# Reshaping a nanobody against a DUF4160 domain-containing protein

## The two chains and the site

The target is a DUF4160 domain-containing protein from Bacteroidota, possibly a single domain of a longer chain. The binder is a nanobody of 122 residues. Both are numbered sequentially along the chains shown, not by an antibody scheme.

Target sequence: MPKLAIYKTLVFFLYAYDLSERMHVHVSNTKSRKGKSAKIWLDTLEVFEQGSLTSKEINTEVKLLEKYGPQIAKRITEFATEGKINVLHLS

Starting nanobody: QVQLQESGGGLVQAGDSLRLSCTTSGSISSFVTIGWFRQAPGEEREFGASINDEGELKYADSVKGRFTISRDNAKNTVYLQMNSLKAEDTAVYYCAALELVRAGGLRLKTYWGQGTQVTVSS

A model of the two together, with the target as the first chain:
């Protein structure tokens, strides 16, 4: 599971099979190991699965994607090309 | 439909050089990444080298220092200069390009050439 970006305990990631779909990211919280990830479209920032993330976490994720979406999209193209990613650490 | 055409493959001896070319039917600057992959018999296709739309170059560890990727935007062509060839470099070399497209949302589309054989005899 390649990681794209990290912000505190929030991890943005994808699966290889996501590369054939409309671009989106998964987001999970490392504090909640049993939780399901959220899924967010990169072009619209629409959350299409909230998973087990709270509304506050979702708002944080959307704000991060508003600011860092292009750098995250670049990591996706690097994964698609090289099969490896240099994780983006957000602050 | 974007088409990629490789050329320049052949049979050479260890230590020789070869230059591969990949010509695209579309503007080369429209791709987010374009590059070279290779597949040896019985192995999975592996990354070799790429150049992205910001001009960043990436190489697999197995070819660093021996292979050089470059492009000529006016000719819609990307090149792979392969020096100090080894028997392990024997493979079919594929050109590949990656484009961001809008088709029911933002998507990545990958284009592949048909491949060109490189054989390095020892």
């Amino acid at each position: 599971m390649p990681k794209l970006a990290i912000y505190k305990t929030l991890v943005f990631f994808l699966y290889a099979y996501d590369l054939s779909e409309r671009m989106h990211v998964h987001v999970s919280n490392t504090k909640s190991r049993k939780g399901k990830s959220a899924k967010i479209w990169l072009d619209t920032l629409e959350v299409f699965e909230q998973g087990s993330l709270t509304s506050k976490e979702i708002n944080t994720e959307v704000k991060l994607l508003e600011k860092y979406g292009p750098q995250i999209a670049k990591r996706i193209t690097e994964f698609a090309t090289e099969g490896k990613i240099n994780v983006l650490h957000l602050s | 439909q974007v088409q990629l055409q490789e050329s320049g493959g052949g049979l050479v001896q260890a230590g020789d050089s070869l230059r591969l070319s990949c010509t695209t039917s579309g503007s080369i600057s429209s791709f987010v990444t374009i590059g070279w992959f290779r597949q040896a018999p019985g192995e999975e296709r592996e990354f070799g080298a790429s150049i992205n739309d910001e001009g960043e170059l990436k190489y697999a560890d197995s070819v660093k220092g021996r292979f050089t990727i470059s492009r000529d935007n006016a000719k819609n062509t990307v090149y792979l200069q392969m020096n100090s060839l080894k028997a392990e470099d024997t493979a079919v070399y594929y050109c590949a390009a990656l484009e961001l497209v809008r088709a029911g949302g933002l998507r990545l589309k990958t284009y592949w050439g048909q491949g060109t054989q490189v054989t390095v005899s020892s």

The site combines helical residues of the target, running from Lys74 to Glu82, with Leu19 and Ser20 at a second helix and a loop through Glu21, Arg22 and Met23. Asp43 and Lys84 sit in loops nearby. It is a mixed surface: Lys74 is positive, Glu78 and Glu82 are negative, and Thr77, Ala80, Thr81 and Met23 offer places for nonpolar side chains.

The starting nanobody meets the charged helix with CDR2. Glu54 and Glu56 form salt bridges with the target's Lys74, while Lys58 pairs with Glu78 and Glu82. Val32, Thr33, Phe37 and Phe47 line Thr77, Thr81 and Glu82. In CDR3, Leu98 rests on Thr77, Leu100 and Leu108 cover Met23, and Arg107 lies against Arg22. Leu106 packs against Met23 and Asp43, and its backbone hydrogen-bonds to both.

Structures and rankings alike come from a prediction model, not from experiments, so the effects described here may not hold for real binding.

## Trial 1: Glu54Asp/Arg107Tyr

This mutant pairs a substitution in CDR2 with one in CDR3. It ranks better than the starting design and becomes the incumbent. Asp54 keeps the salt bridge with the target's Lys74, as expected when one acid replaces another. Tyr107 covers both Glu21 and Arg22, where Arg107 reached only Arg22. Replacing a positive side chain beside the target's Arg22 probably removes some repulsion, though the pair doesn't show which substitution helps. Leu98 and Leu108 lose their packing on Thr77 and Met23; Leu108 now rests on Thr77.

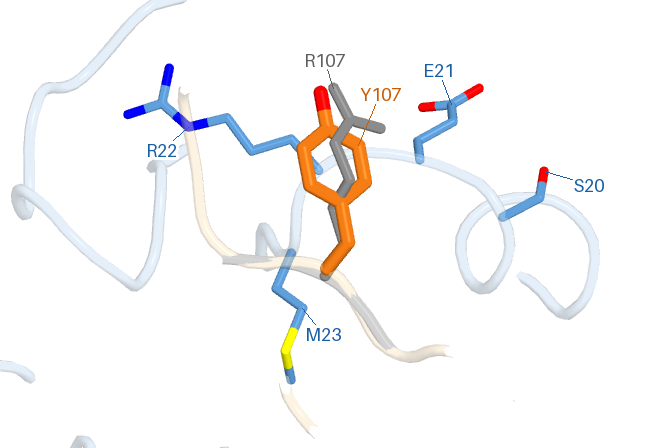
Close-up of Arg107Tyr, with the old side chain gray, the new one orange, and the target's Ser20, Glu21, Arg22 and Met23 blue. Throughout, dashed lines are the polar contacts of just the one model drawn; only those that persist from model to model count as bonds in the text.

## Trial 2: Leu100Gly/Tyr107Val

Both substitutions fall in CDR3. The mutant is far inferior by the score, and the incumbent stays. In the incumbent, Leu100 packs on the target's Met23 and Tyr107 on Glu21 and Arg22. The model finds no reliable placement for the mutant, so its new contacts can't be read. Glycine has no side chain to cover Met23, and valine is smaller than tyrosine; either loss may contribute.

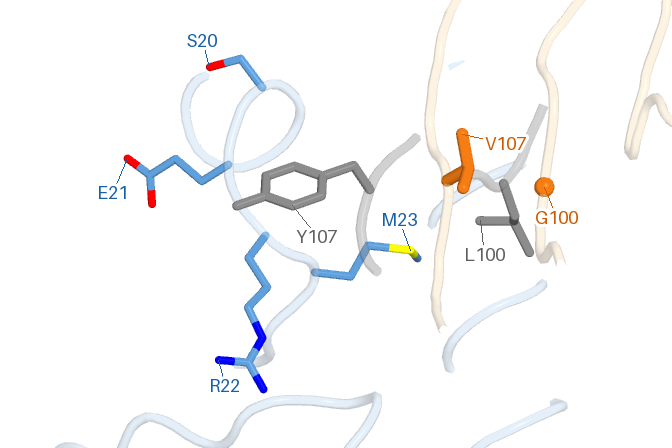
Close-up of Leu100Gly and Tyr107Val, laid onto the earlier design's pose, with the target's Ser20, Glu21, Arg22 and Met23.

## Trial 3: Leu106Pro

Leu106 sits in CDR3 and uses both its side chain and its backbone. Proline here is predicted to be severely damaging, and the mutant is set aside. Leu106 packs on the target's Met23 and Asp43 while its backbone hydrogen-bonds to both. With proline, the predicted complex is no longer trustworthy. Proline lacks the backbone N-H of other residues and is more rigid, which probably suits this backbone-paired position poorly.

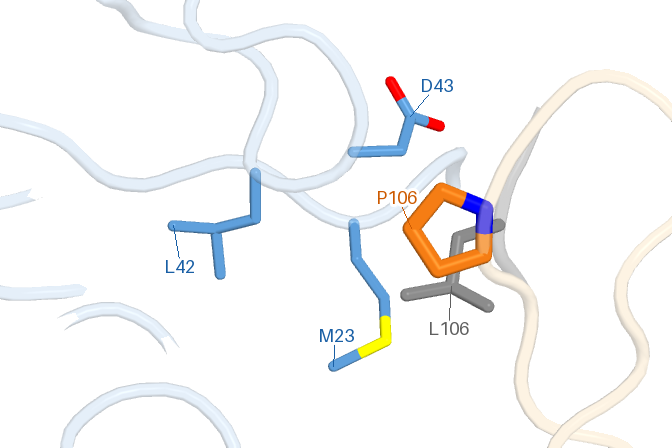
Close-up of Leu106Pro, laid onto the earlier design's pose, with the target's Met23, Leu42 and Asp43.

## Trial 4: Leu108Gly

This single substitution strips the side chain from a CDR3 leucine. The mutant ranks worse, so the incumbent is kept. Leu108 packs on the target's Thr77; Gly108 only grazes Tyr17, Leu19, Met23 and Thr77. The whole pose moves. Val32 reaches Lys74, Thr33 hydrogen-bonds to Glu78 and Phe37 meets Glu82, but Thr33 and Phe47 leave Thr81 and Glu56 loses its salt bridge with Lys74. The likeliest reason for the drop is the missing nonpolar side chain.

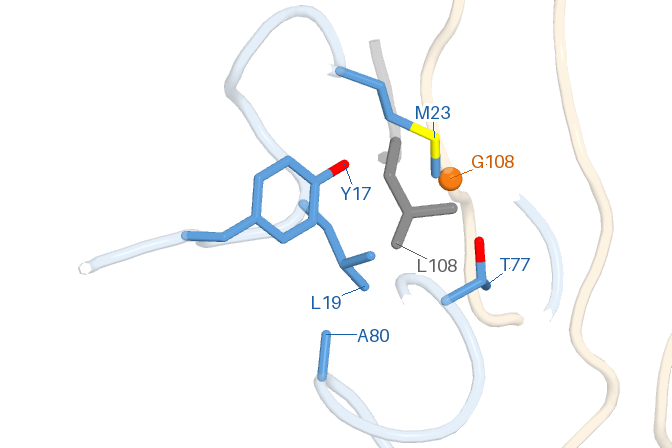
Close-up of Leu108Gly with the target's Tyr17, Leu19, Met23, Thr77 and Ala80.

## Trial 5: Leu98Ile/Leu108Tyr

Two CDR3 leucines change together, one to a branched side chain and one to an aromatic. The mutant is expected to be a much weaker binder and is not carried forward. In the incumbent, Leu98 lies only at the fringe of the target's Thr77, Ala80 and Thr81, while Leu108 packs on Thr77. No dependable pose emerges for the mutant, so the contacts can't explain the fall or divide the blame.

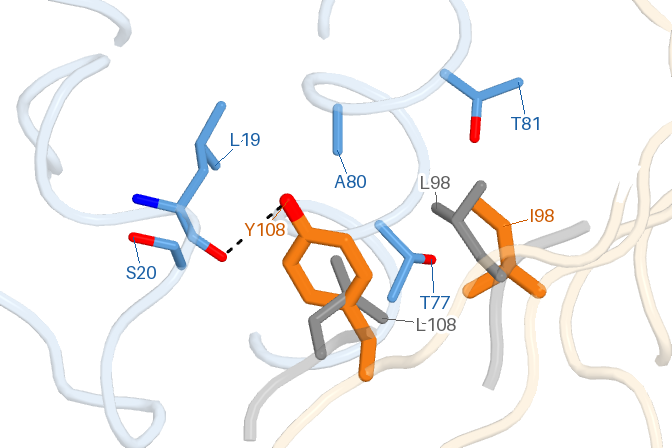
Close-up of Leu98Ile and Leu108Tyr with the target's Leu19, Ser20, Thr77, Ala80 and Thr81.

## Trial 6: Leu108Ser

Here position 108 receives a small polar side chain. By the score the mutant is far inferior, and the incumbent remains. Ser108 still touches the target's Thr77, but the pose shifts. Val32 moves onto Lys74, Thr33 onto Glu78, and Ser50 gains a hydrogen bond to Glu82. In exchange, Thr33 and Phe47 lose Thr81, and Glu56 loses its salt bridge with Lys74. Serine is smaller and more polar than leucine, so it probably fills a nonpolar contact less well.

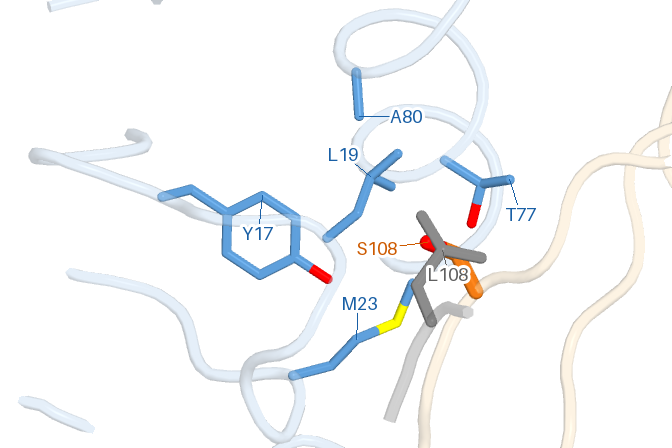
Close-up of Leu108Ser with the target's Tyr17, Leu19, Met23, Thr77 and Ala80.

## Trial 7: Tyr107Leu

This mutant tests an aliphatic side chain at position 107 on its own. It ranks far worse, leaving the incumbent in place. Tyr107 covers the target's Glu21 and Arg22, whereas Leu107 keeps only Arg22. Leucine lacks tyrosine's aromatic ring and hydroxyl, which may make it a poorer partner for this charged pair.

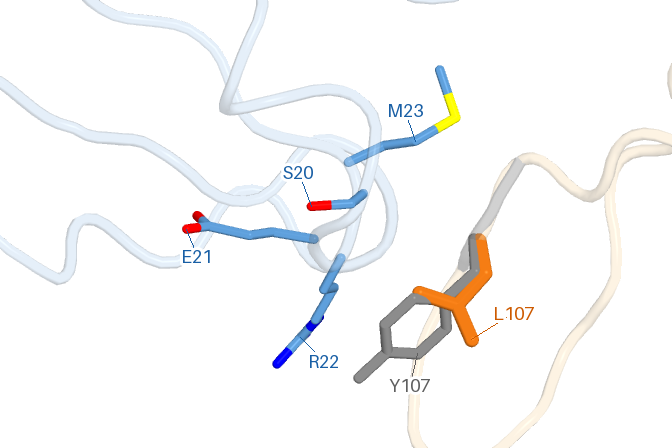
Close-up of Tyr107Leu with the target's Ser20, Glu21, Arg22 and Met23.

## Trial 8: Asn52Glu/Thr110Phe

One substitution adds a charge in CDR2, the other an aromatic ring in CDR3. The mutant is superior by the score and becomes the new incumbent. Asn52 merely skirts the target's Lys74; Glu52 forms a salt bridge with it, as opposite charges should. Thr110 has no lasting contact, while Phe110 packs on Ala80 and Thr81. Leu98 also settles on Thr77 and Leu108 returns to Met23. Both new side chains make plausible contributions, but the trial doesn't separate them.

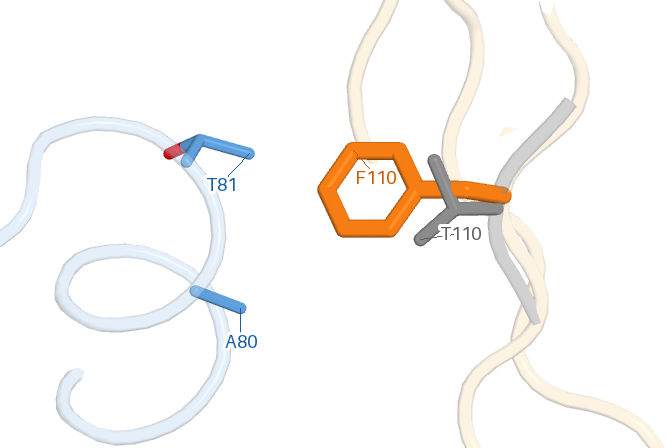
Close-up of Thr110Phe with the target's Ala80 and Thr81.

## Trial 9: Glu56Asp/Tyr107Glu

The CDR2 substitution shortens an acid, and the CDR3 substitution introduces one. Together they are predicted to be highly damaging, and the incumbent holds. Glu56 now lies close to the target's Glu78, a like charge, and Tyr107 covers Glu21 and Arg22. The mutant's interface can't be modelled with confidence. A new acid near Glu21 might be repelled, although Arg22 could offset that, so the cause stays open.

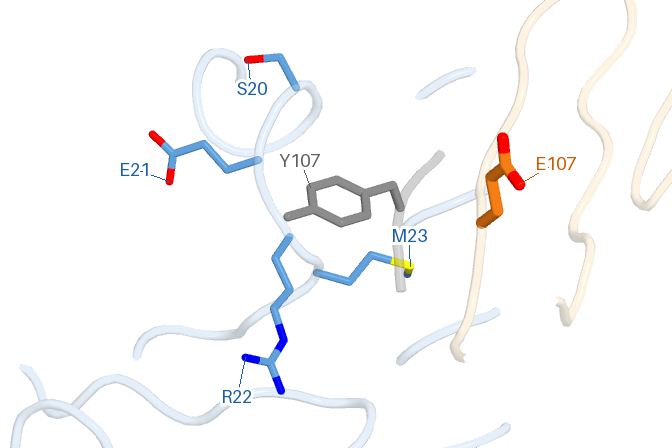
Close-up of Tyr107Glu, laid onto the earlier design's pose, with the target's Ser20, Glu21, Arg22 and Met23.

## Trial 10: Leu108Gly/Phe110Tyr

Leu108Gly returns on the newer background, this time beside a change of aromatic at 110. The mutant ranks far worse and is dropped. Leu108 packs on the target's Met23 and Phe110 on Ala80 and Thr81; neither replacement has a pose firm enough to interpret. Loss of the leucine side chain is a probable contributor, since glycine at 108 also ranked worse alone on the earlier background. The effect of Tyr110 remains unknown.

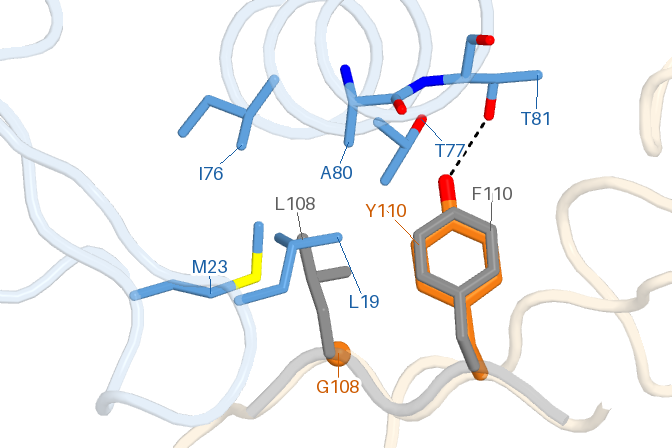
Close-up of Leu108Gly and Phe110Tyr with the target's Leu19, Met23, Ile76, Thr77, Ala80 and Thr81.

## Trial 11: Ile34Val

This conservative substitution lies in CDR1. It is predicted to be tolerated, ranking about level with the incumbent, which is retained. Neither Ile34 nor Val34 keeps a steady contact with the target. Both are nonpolar and similar in size, which fits the neutral result.

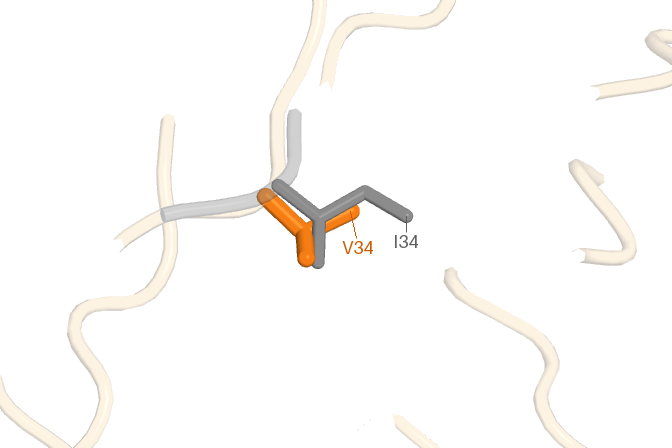
Close-up of Ile34Val, where no target residue is close enough to be drawn.

## Trial 12: Asp54Tyr/Leu98Gly

One substitution removes a CDR2 acid, the other a CDR3 side chain. The mutant is expected to be a weaker binder, so the incumbent stands. Asp54 forms a salt bridge with the target's Lys74, and Leu98 packs on Thr77; Tyr54 and Gly98 hold no steady contact. Glu52 loses its own bridge to Lys74, and Leu108 trades Met23 for Thr77, which Thr33 also reaches. Losing negative charge near Lys74 and a nonpolar side chain near Thr77 could both matter.

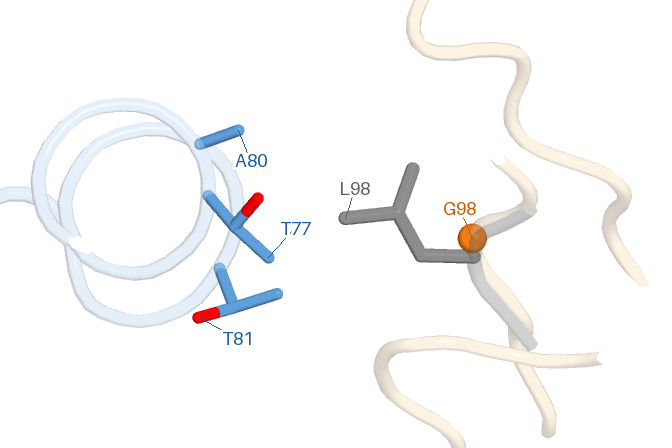
Close-up of Leu98Gly with the target's Thr77, Ala80 and Thr81.

## Trial 13: Tyr107Asn/Phe110Leu

Both substitutions replace an aromatic side chain in CDR3. The mutant is far inferior by the score and goes no further. The incumbent's Tyr107 packs on the target's Glu21 and Arg22, and Phe110 on Ala80 and Thr81. The model offers no confident arrangement for the replacements. Loss of aromatic surface is a reasonable suspicion, but the two positions can't be told apart.

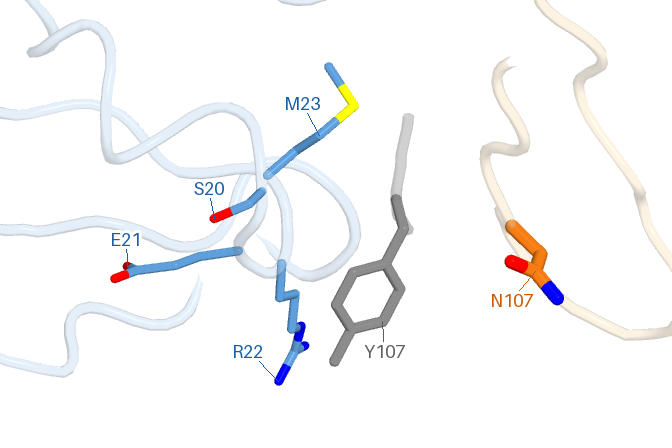
Close-up of Tyr107Asn, laid onto the earlier design's pose, with the target's Ser20, Glu21, Arg22 and Met23.

## Trial 14: Leu100Ile

This CDR3 substitution exchanges two nonpolar side chains of equal size but different branching. It is predicted to be advantageous, and the mutant becomes the incumbent. Leu100 and Ile100 both pack on the target's Met23. The recorded contacts therefore don't explain the gain; a better fit of the branched side chain is only a possibility.

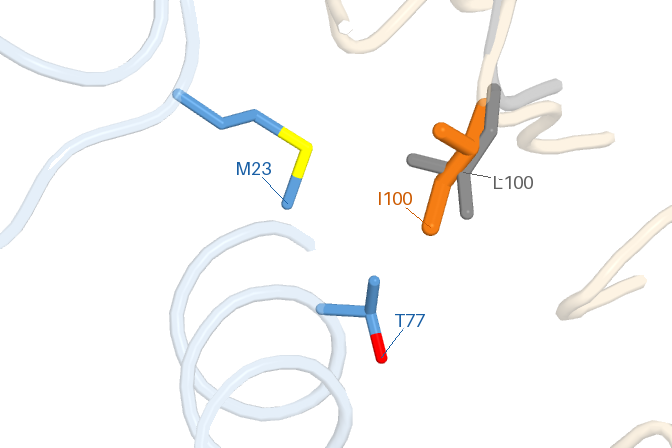
Close-up of Leu100Ile with the target's Met23 and Thr77.

## Trial 15: Leu108Tyr

Tyrosine at 108 is now tested alone. The mutant ranks far worse, and the incumbent is unchanged. Tyr108 actually touches more of the target, packing on Leu19, Met23 and Ile76 where Leu108 has only Met23. Elsewhere, Val32 leaves Thr77, Glu52 loses its salt bridge with Lys74, and Lys58 no longer packs on Glu82. The larger side chain perhaps gains local contact at the expense of the surrounding interface.

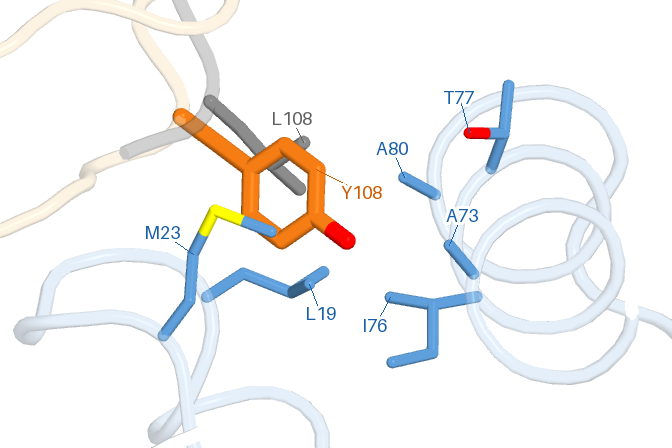
Close-up of Leu108Tyr with the target's Leu19, Met23, Ala73, Ile76, Thr77 and Ala80.

## Trial 16: Glu52Leu/Gly105Thr

The first substitution removes a CDR2 charge; the second adds a side chain to a CDR3 glycine. The mutant is inferior by the score and is not adopted. Glu52 bridges the target's Lys74 despite sitting near the like-charged Glu82, whereas Leu52 only brushes Lys74 and Glu78. Thr105 gains packing on Arg22, but Ile100 loses Met23 and Tyr107 loses both Glu21 and Arg22. An uncharged leucine can't replace the salt bridge, a likely part of the cost.

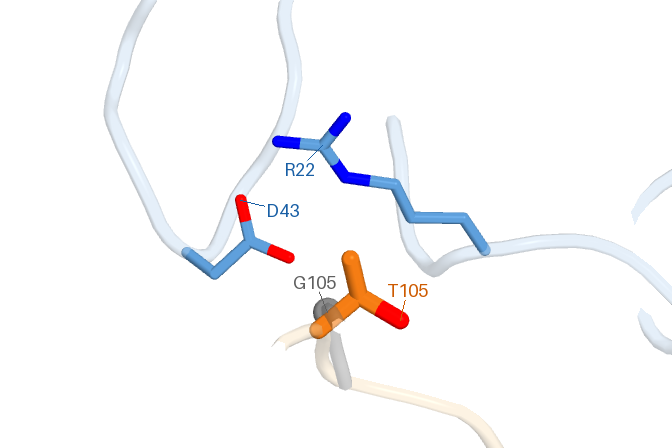
Close-up of Gly105Thr with the target's Arg22 and Asp43.

## Trial 17: Lys58Tyr

This substitution replaces a positive CDR2 side chain with a neutral aromatic. It is predicted to be strongly damaging, and the incumbent survives. Lys58 forms salt bridges with the target's Glu78 and Glu82 and packs on Glu82. The mutant yields no reliable pose. Tyrosine carries no positive charge to balance the two acids, which probably accounts for much of the loss.

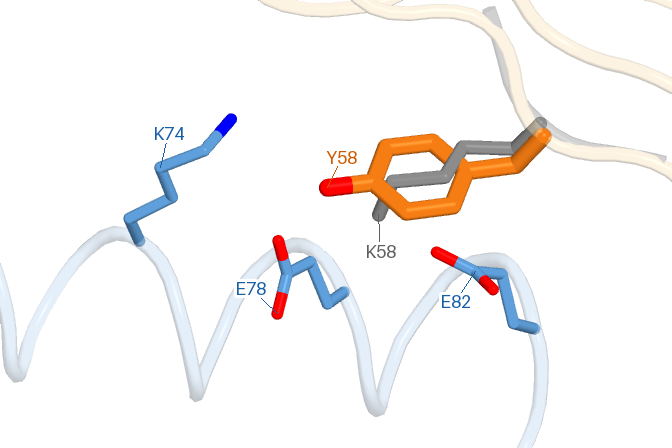
Close-up of Lys58Tyr, laid onto the earlier design's pose, with the target's Lys74, Glu78 and Glu82.

## Trial 18: Leu98Phe/Gly104Tyr

Two aromatic side chains enter CDR3 together. The mutant ranks far worse than the incumbent and is rejected. Phe98 packs on the target's Ala80 and Thr81, while Leu98 packs on Thr77 and Thr81. Tyr104 is no closer to Arg22 than Gly104 was. Asp53 gains a salt bridge with Lys74 and Glu56 moves away from Glu78, but Lys58 stops packing on Glu82 and Leu108 leaves Met23. Added bulk may disturb these neighbors, though neither substitution can be singled out.

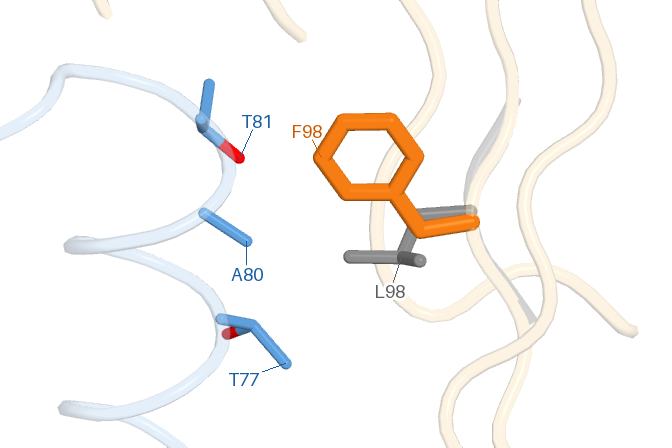
Close-up of Leu98Phe with the target's Thr77, Ala80 and Thr81.

## The final design

The best design is the mutant from trial 14. It carries Asn52Glu, Glu54Asp, Leu100Ile, Arg107Tyr and Thr110Phe, and it ranks far better than the starting nanobody, with a confidently predicted interface.

Final nanobody: QVQLQESGGGLVQAGDSLRLSCTTSGSISSFVTIGWFRQAPGEEREFGASIEDDGELKYADSVKGRFTISRDNAKNTVYLQMNSLKAEDTAVYYCAALEIVRAGGLYLKFYWGQGTQVTVSS

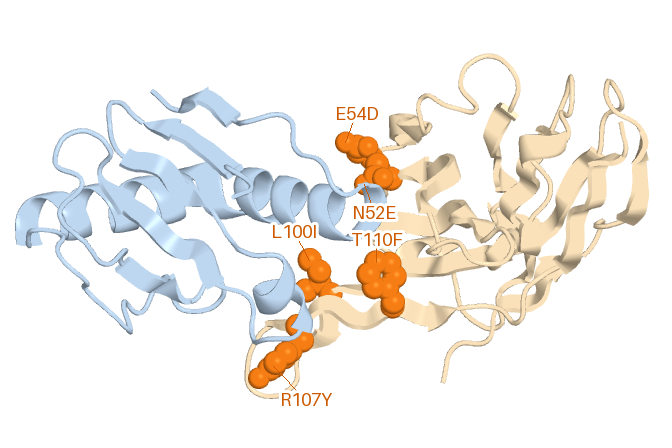
The whole final complex, with the target pale blue, the binder pale orange, and the side chains that differ from the start shown as orange spheres.

## What this target wants from a binder

The predictions favor a CDR2 whose charges mirror the target's. Acids at 52 and 54 suit Lys74, and a lysine at 58 suits Glu78 and Glu82. Lys58Tyr, tested alone, is strongly disfavored. The support for Glu52 and Asp54 is less direct, because their substitutions always came with others.

In CDR3, the predictions favor a nonpolar side chain of moderate size at 108: glycine, serine and tyrosine each rank worse there when tested alone. More contact is not enough, as Leu108Tyr shows. Isoleucine is preferred to leucine at 100, facing Met23. Leucine suits 106, where proline should be avoided because the backbone takes part in binding.

Tyrosine is the favored choice at 107, against Glu21 and Arg22. Leucine alone ranks far worse, and valine, glutamate and asparagine fail in combinations. Phenylalanine at 110 appears useful against Ala80 and Thr81, and leucine at 98 suits Thr77 and Thr81, but neither position was tested in isolation. The same doubt covers Gly104 and Gly105, whose replacements appear only in losing pairs. Position 34, away from the target, accepts valine or isoleucine about equally.

Overall, the predictions favor matching the charges around Lys74, Glu78 and Glu82, keeping fitted nonpolar and aromatic side chains in CDR3, and avoiding changes that win one contact while loosening several others.